# Side-chain changes in a minibinder against adenylate kinase

An arginine in a loop of adenylate kinase is the most distinctive residue of the site examined here, lying within reach of several side chains of a 63-residue minibinder. The structures and effects described below all come from computation, and none rests on a binding measurement.

Target sequence: MRIILFGSPGVGKGTQAKILSGNLNIPHISTGDILRSAFDKKTQLGIEAKKLMDKGELVPDNIMIGIIRDTLQEEKCKNGFILDGFPRTTAQAEELEELLNELNINQKKIIDITADEEEIIQRLTNRRACKVCNRIFVLFEIEGRNTCPSCGAKDSFYQRSDDKEEVIRKRLEVFNNTTKPVLNYYEKNNKVIYVNGIGSIEEITQRILEKVE

Starting binder sequence: MSEEFKEVIRLIKIRAKARGVDDEAIEKVVRMMEKAYEEGMSPDEIYNIAEMYIDFYTGEEDD

The predicted pose of the binder on its target:
Amino acid sequence: MRIILFGSPGVGKGTQAKILSGNLNIPHISTGDILRSAFDKKTQLGIEAKKLMDKGELVPDNIMIGIIRDTLQEEKCKNGFILDGFPRTTAQAEELEELLNELNINQKKIIDITADEEEIIQRLTNRRACKVCNRIFVLFEIEGRNTCPSCGAKDSFYQRSDDKEEVIRKRLEVFNNTTKPVLNYYEKNNKVIYVNGIGSIEEITQRILEKVE
Amino acid sequence: MSEEFKEVIRLIKIRAKARGVDDEAIEKVVRMMEKAYEEGMSPDEIYNIAEMYIDFYTGEEDD
């Protein structure tokens, strides 16, 4: 099973990727993790990528594709993978398709976890965190409380600065302008599977599993 | 520097700080963004790449 995963801001794409990895027994391949792993292993591409990042420079697409190529050829990926966080541009999508063809990977599923923007805004603006234990709560769960139900800390709840409505709306605007071209590229050459990202974690997982199994 | 790009930089700084990226790493991300902009990359593409850098520095993909 090979999956390229997309999702709206705040839909819980990373959470779903981890759960799907466990349910399908295939590795979750995130771009942040593979970059860090390549550097930690002291590969030539990992060292070059880190050097560019330390200078405040772009990591070229050929370095990113090379790191992905090496990762997808590892034993853990022999039965499939969930690719998360790449591609981010149509140029990257074209290069990824060339890579997959070279690896004789001709069957894959393109999944986009979608959600109504107002529902995303409500979810994120109602999110709170505990300063002490870092547990995440929904506002109604802690309404009227002055102590954290997880760790007991007093007056510890706060809203992340990026969970303010104006920030969320800007994130959604940028996402719509950047991800739509990538999804349109896939619609021309492949079928995109759209999954409703509104509901419990378990409900969303079941919707995805029904579409891929 | 365009108004759109200034807004993207401000958004990335807010995002990086909220996700726990330190100030030195944020400066490197902003430097990359400014250089990419000078080379003609669109603000939206720069935003996407900057989010990848944040994922690298935090060790996890965001929601």

The arginine is target Arg88, and it faces the third of the binder's three helices. Binder helix 1 lies against a highly charged stretch from target Arg160 to Arg171, while helix 2 runs past target Asp54 to Leu58. The binder's acidic tail extends toward the glycine-rich loop around target Gly12. Each round makes one mutation in the parent sequence, meaning the best design up to that point.

## Round 1: leucine in place of Ile14

With leucine in place of Ile14 in binder helix 1, predicted affinity is essentially unchanged. Isoleucine rests against target Ser161, Asp162 and Val167, whereas its differently branched isomer only grazes them. The snug fit of isoleucine therefore seems dispensable when the replacement is similarly nonpolar. The parent sequence keeps Ile14.

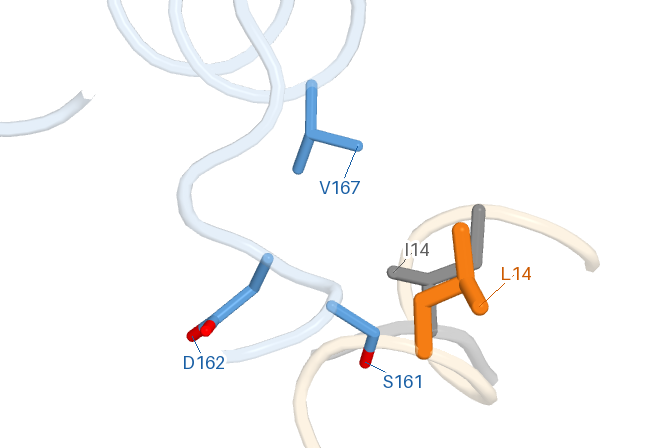
Leucine in place of binder Ile14 near target Ser161, Asp162 and Val167, with the old side chain in gray, the new one in orange and target residues in blue. Only one of the repeated predictions is pictured each time, with dashes for its possible hydrogen bonds; a bond that most other predictions lack is treated as absent in the text.

## Round 2: leucine in place of Met52

The design with leucine in place of Met52, in binder helix 3, is expected to be a stronger binder. Methionine lies against target Thr31, Met64 and Arg88. Leucine stays in contact with Thr31 and Arg88 but no longer reaches Met64, so added contact does not explain the gain. One possibility is that the shorter, less flexible side chain gives up less freedom on settling against the target. This design becomes the parent sequence.

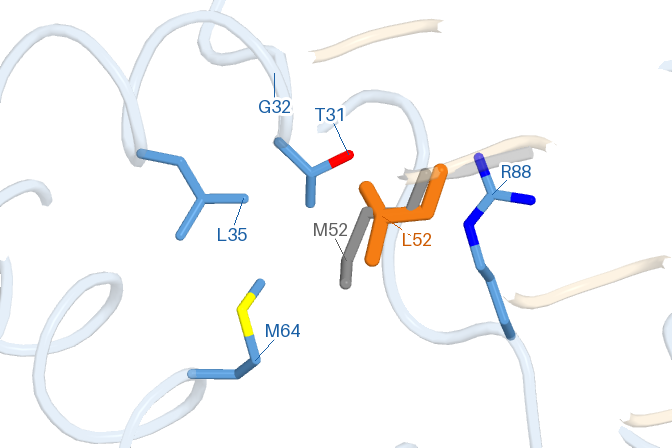
Leucine in place of binder Met52, with target Thr31, Gly32, Leu35, Met64 and Arg88.

## Round 3: alanine in place of Arg31

Alanine in place of Arg31, in binder helix 2, leaves the prediction about level. The arginine leans on target Gly56, a contact that alanine nearly gives up. Elsewhere, binder Asp62 gains a salt bridge to target Arg160 but also approaches the like-charged Asp162. The long side chain at position 31 appears to contribute little, and the mutation is not kept.

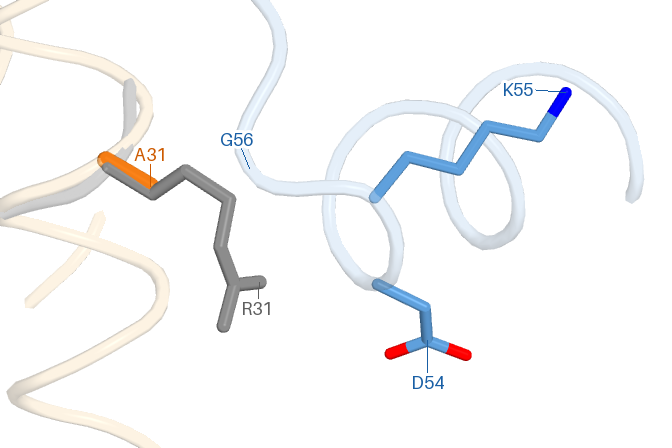
Alanine in place of binder Arg31, beside target Asp54, Lys55 and Gly56.

## Round 4: phenylalanine in place of Ala36

Predicted affinity falls with phenylalanine in place of Ala36. This alanine in binder helix 2 touches target Leu58, and the ring extends the contact to Glu57. However, binder Met32 loses both its backbone hydrogen bond to target Gly56 and its contact with Leu58, and binder Arg31 comes away from Gly56. The rigid ring probably wedges the helix away from the target loop. Ala36 is retained.

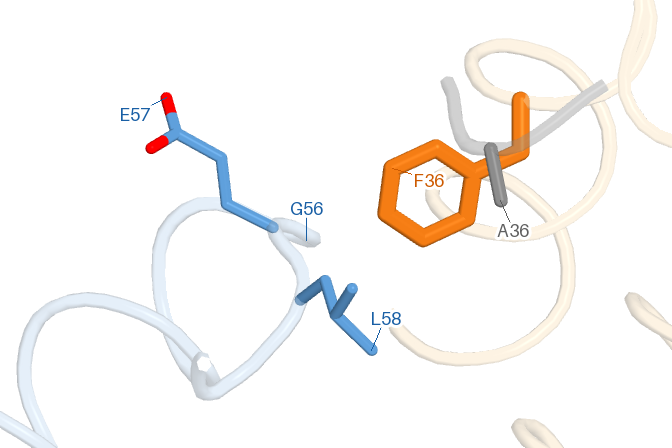
Phenylalanine in place of binder Ala36, facing target Gly56, Glu57 and Leu58.

## Round 5: leucine in place of Glu39

Leucine in place of Glu39 makes no appreciable difference to predicted affinity. In this part of binder helix 2, both side chains merely brush target Leu58. The position seems too peripheral for a nonpolar residue to bury much surface, and the parent sequence stands.

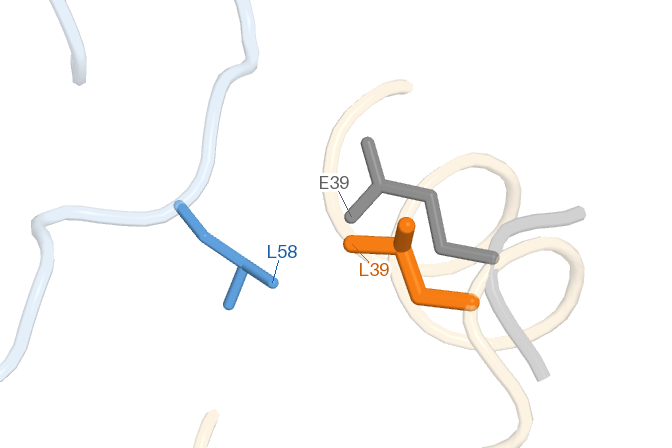
Leucine in place of binder Glu39, near target Leu58.

## Round 6: lysine in place of Arg31

The design carrying lysine in place of Arg31 ties with the parent sequence in the prediction. Lysine preserves the contact with target Gly56 and adds a hydrogen bond to the backbone of target Lys55. Such a bond may merely replace one to water. Together with the alanine result, this suggests a tolerant position, and the arginine stays.

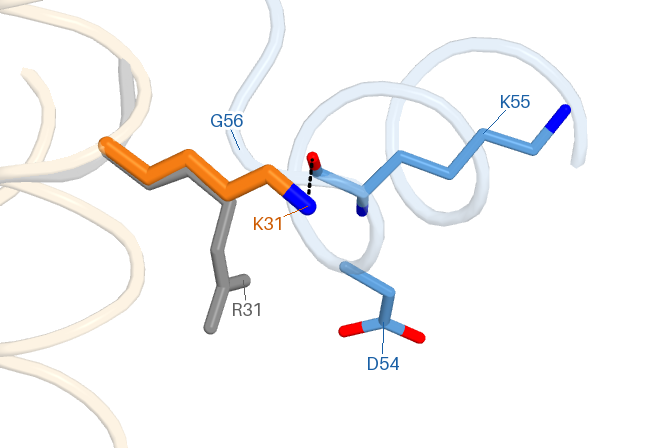
Lysine in place of binder Arg31, with target Asp54, Lys55 and Gly56.

## Round 7: tyrosine in place of Glu7

Predicted affinity holds steady with tyrosine in place of Glu7, in binder helix 1. The glutamate sits close to target Glu166, pairing like charges, whereas tyrosine lies against Glu166 and forms a hydrogen bond with it. That local benefit may be offset nearby, since binder Leu11 parts from target Val167 and binder Tyr47 from target Lys170. The mutation is set aside.

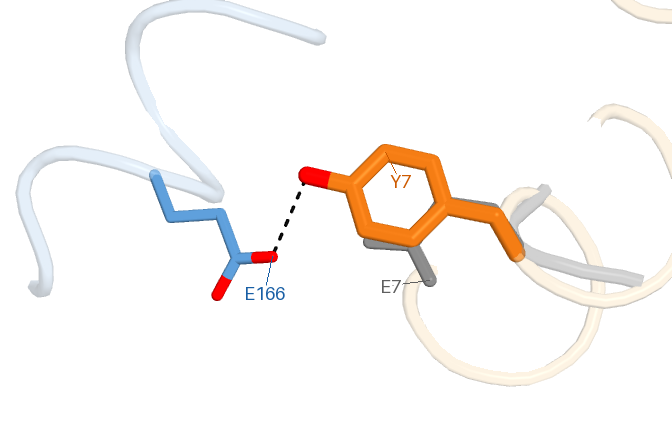
Tyrosine in place of binder Glu7, next to target Glu166.

## Round 8: arginine in place of Glu39

Arginine in place of Glu39 brings neither a predicted gain nor a predicted loss. Where glutamate only skims target Leu58, arginine forms a salt bridge with target Glu57, and binder Lys35 gains a hydrogen bond to the backbone of target Lys55. Lys35 already pairs with Glu57 in the starting design, so another positive partner may add little. Glu39 remains.

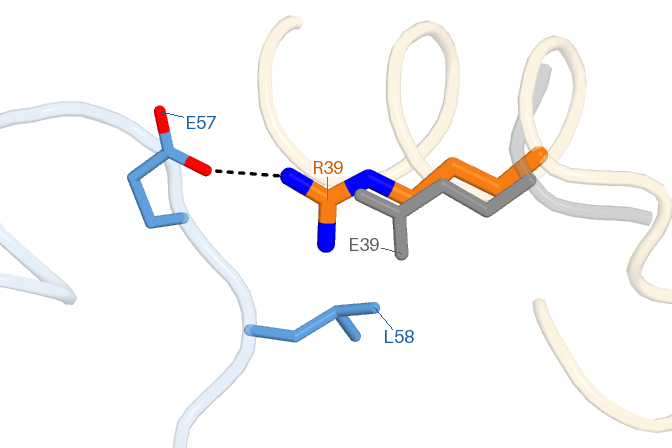
Arginine in place of binder Glu39, with target Glu57 and Leu58.

## Round 9: aspartate in place of Glu51

With aspartate in place of Glu51, in binder helix 3, predicted affinity is much the same. Glutamate makes only glancing contact with target Arg88 and Arg171, and the shorter aspartate with Arg88 alone. Neither forms a salt bridge, which may be why the length of the acid matters so little. The parent sequence is unchanged.

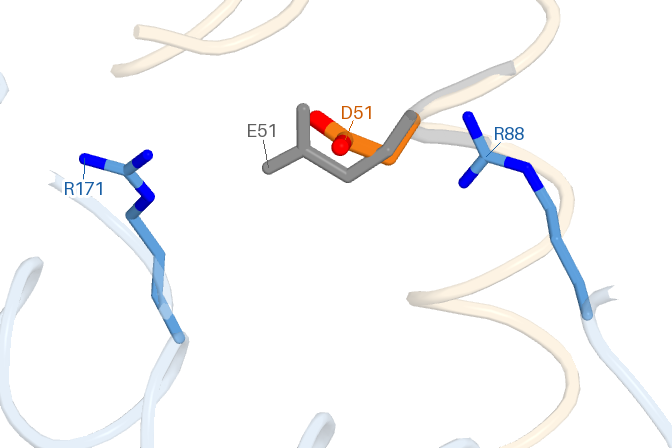
Aspartate in place of binder Glu51, near target Arg88 and Arg171.

## Round 10: glycine in place of Arg15

Glycine in place of Arg15 produces a predicted loss. From binder helix 1, the arginine forms a salt bridge with target Asp162 and presses against Asp162 and Arg171, despite the nearby positive charges of target Arg160 and Arg171. Glycine retains only a faint contact with Asp162. The lost bridge and packing probably outweigh any relief from repulsion, and glycine may also destabilize the helix. Arg15 is kept.

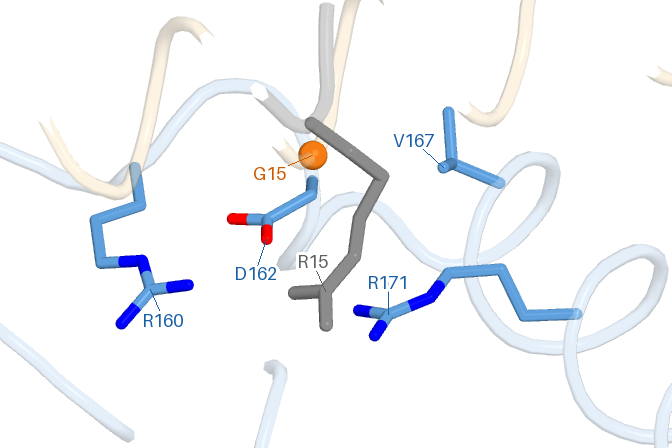
Glycine in place of binder Arg15, with target Arg160, Asp162, Val167 and Arg171.

## Round 11: lysine in place of Glu61

Lysine in place of Glu61, in the binder's tail, comes out even in the prediction. Glutamate forms hydrogen bonds with target Ser30 and the backbone of Thr31 and Gly32, but lies near the like-charged Asp84. Lysine gives up those bonds for a salt bridge to Asp84, while approaching the positive target residues Lys13 and Arg88. Either charge seems to meet a compromise here, and the mutation is not adopted.

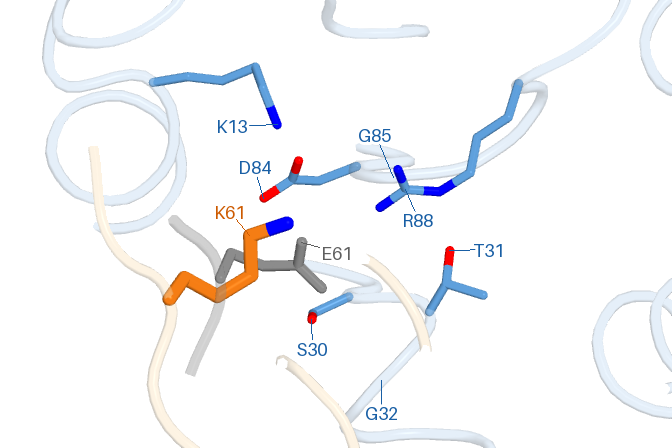
Lysine in place of binder Glu61, among target Lys13, Ser30, Thr31, Gly32, Asp84 and Arg88.

## Round 12: tyrosine in place of Phe56

Tyrosine in place of Phe56, in binder helix 3, has no clear effect on predicted affinity. Both rings nestle against target Leu35, Arg36 and Met53, and both residues keep a hydrogen bond from their backbone to Arg36. Tyrosine loses the contact with target Lys50, and its hydroxyl finds no new partner. The shared aromatic ring appears to suffice, and Phe56 stays.

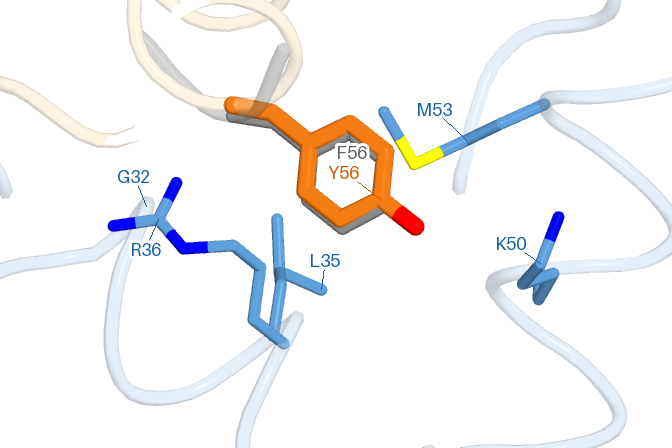
Tyrosine in place of binder Phe56, with target Leu35, Arg36, Lys50 and Met53.

## Round 13: arginine in place of Asp44

The design with arginine in place of Asp44 is expected to be a weaker binder. This aspartate in binder helix 3 forms a salt bridge with target Lys170 and a hydrogen bond with Asn177, and it touches Val174, although the like-charged Glu173 is close. Arginine lies against target Asn177 and Thr178 without making either polar interaction or pairing with Glu173. Their loss is the likeliest cost, though contacts along binder helix 1 also shift. The parent sequence keeps Asp44.

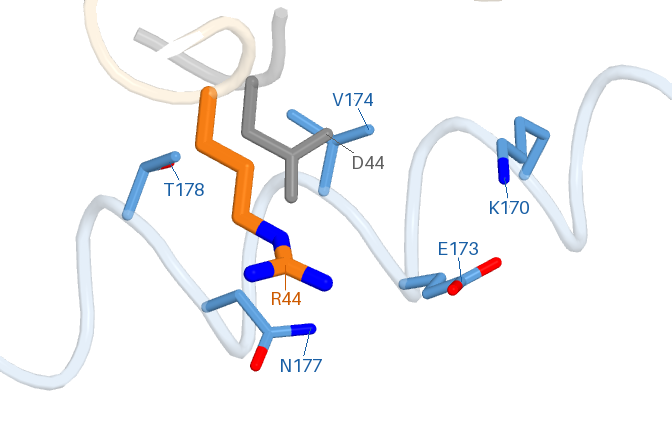
Arginine in place of binder Asp44, with target Lys170, Glu173, Val174, Asn177 and Thr178.

## Round 14: leucine in place of Ala36

Predicted affinity scarcely moves with leucine in place of Ala36. Like alanine, leucine touches target Leu58, and the neighboring contacts that phenylalanine disrupts are preserved. The space apparently accommodates a moderately larger aliphatic group without rewarding it. Alanine remains in the parent sequence.

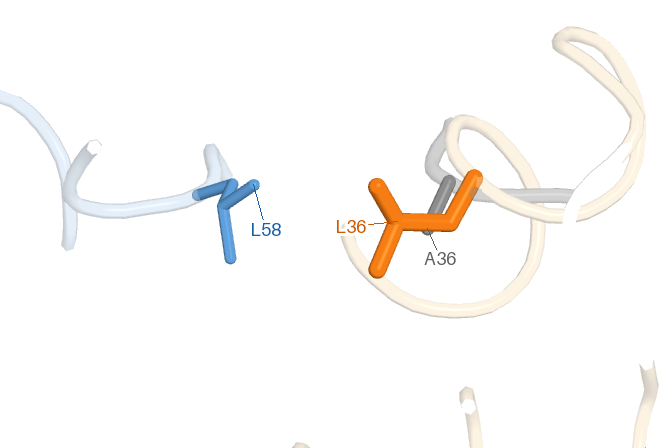
Leucine in place of binder Ala36, against target Leu58.

## Round 15: lysine in place of Asp63

Lysine in place of Asp63, the binder's C-terminal residue, leaves predicted affinity about where it was. Aspartate makes backbone hydrogen bonds with target Val11, Gly12 and Lys13, plus salt bridges with Arg127 and Arg171. Lysine holds no stable contact, although binder Asp62 picks up a salt bridge to target Arg160. The contacts do not readily explain so little effect; a mobile chain end may contribute less than its modelled bonds suggest. The mutation is not carried forward.

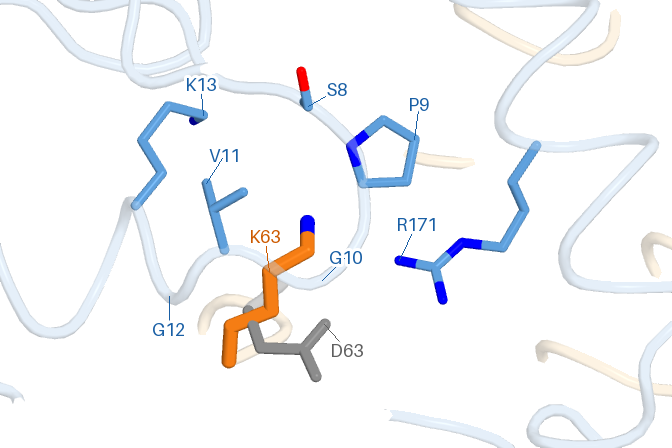
Lysine in place of binder Asp63, with target Gly10, Val11, Gly12, Lys13 and Arg171.

## Round 16: asparagine in place of Ile14

Predicted affinity is lower with asparagine in place of Ile14. Isoleucine lies against target Ser161 and Asp162, while asparagine contacts only Ser161, forming hydrogen bonds with its side chain and backbone. Binder Arg10 also loses its salt bridge to target Glu166, and binder Tyr47 leaves target Lys170. Since leucine is tolerated with little contact, the cost may lie in asparagine's polarity or its poorer fit to a helix. Ile14 is retained.

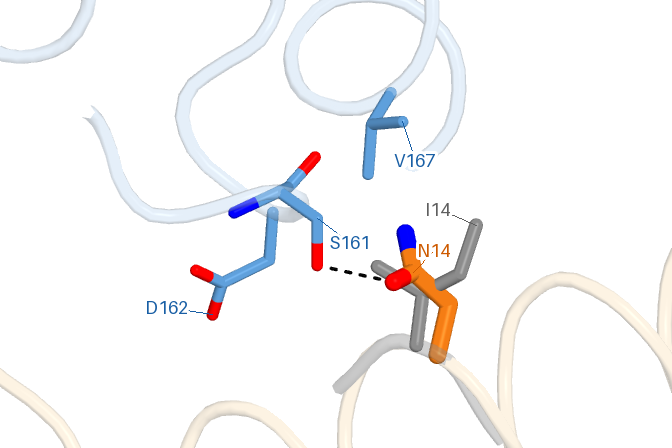
Asparagine in place of binder Ile14, with target Ser161, Asp162 and Val167.

## Round 17: arginine in place of Glu7

The design with arginine in place of Glu7 comes out ahead in the prediction. The like-charge pairing with target Glu166 becomes a salt bridge, although the arginine is also near the positive target Lys170. Tyrosine removes the same repulsion without a gain, so the added attraction plausibly makes the difference. Binder Tyr57 also comes to touch target Met53, but that contact appears in level and weaker predictions too. The mutation is kept.

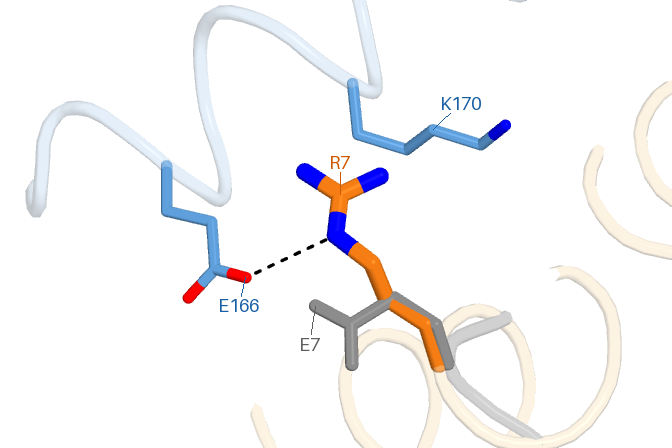
Arginine in place of binder Glu7, with target Glu166 and Lys170.

## The resulting design

The best design overall carries leucine in place of Met52 and arginine in place of Glu7. Its predicted affinity is higher than that of the starting binder, and its interface is modelled with confidence.

Final binder sequence: MSEEFKRVIRLIKIRAKARGVDDEAIEKVVRMMEKAYEEGMSPDEIYNIAELYIDFYTGEEDD

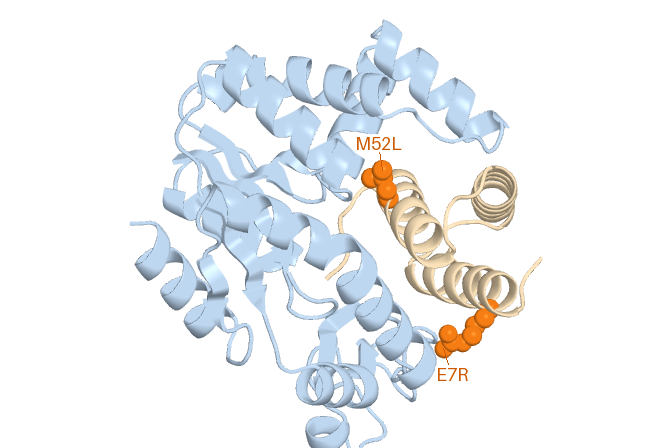
The whole final complex, with the target in pale blue, the binder in pale orange and the side chains that differ from the start as orange spheres.

## What the predictions favor against this target

Along the charged stretch facing helix 1, the predictions favor matched charges: arginine at binder position 7 for target Glu166, arginine at 15 for Asp162, and, from helix 3, aspartate at 44 for Lys170 and Asn177. They also favor a nonpolar residue at 14, leucine over methionine at 52 against target Thr31 and Arg88, and are compatible with either phenylalanine or tyrosine at 56 against Leu35 and Met53.

Binder Asn48 and Asp55 hold target Arg88 in the model, while binder Met32 and Tyr53 form hydrogen bonds to the target backbone between Gly56 and Val59. These look central, but their importance is untested. Binder positions 31, 39, 51, 61 and 63 tolerate the mutations tried, and new polar contacts there bring no predicted gain.

The predictions argue against a bulky ring at binder position 36, where alanine or leucine fits, and against asparagine at 14, glycine at 15 and arginine at 44.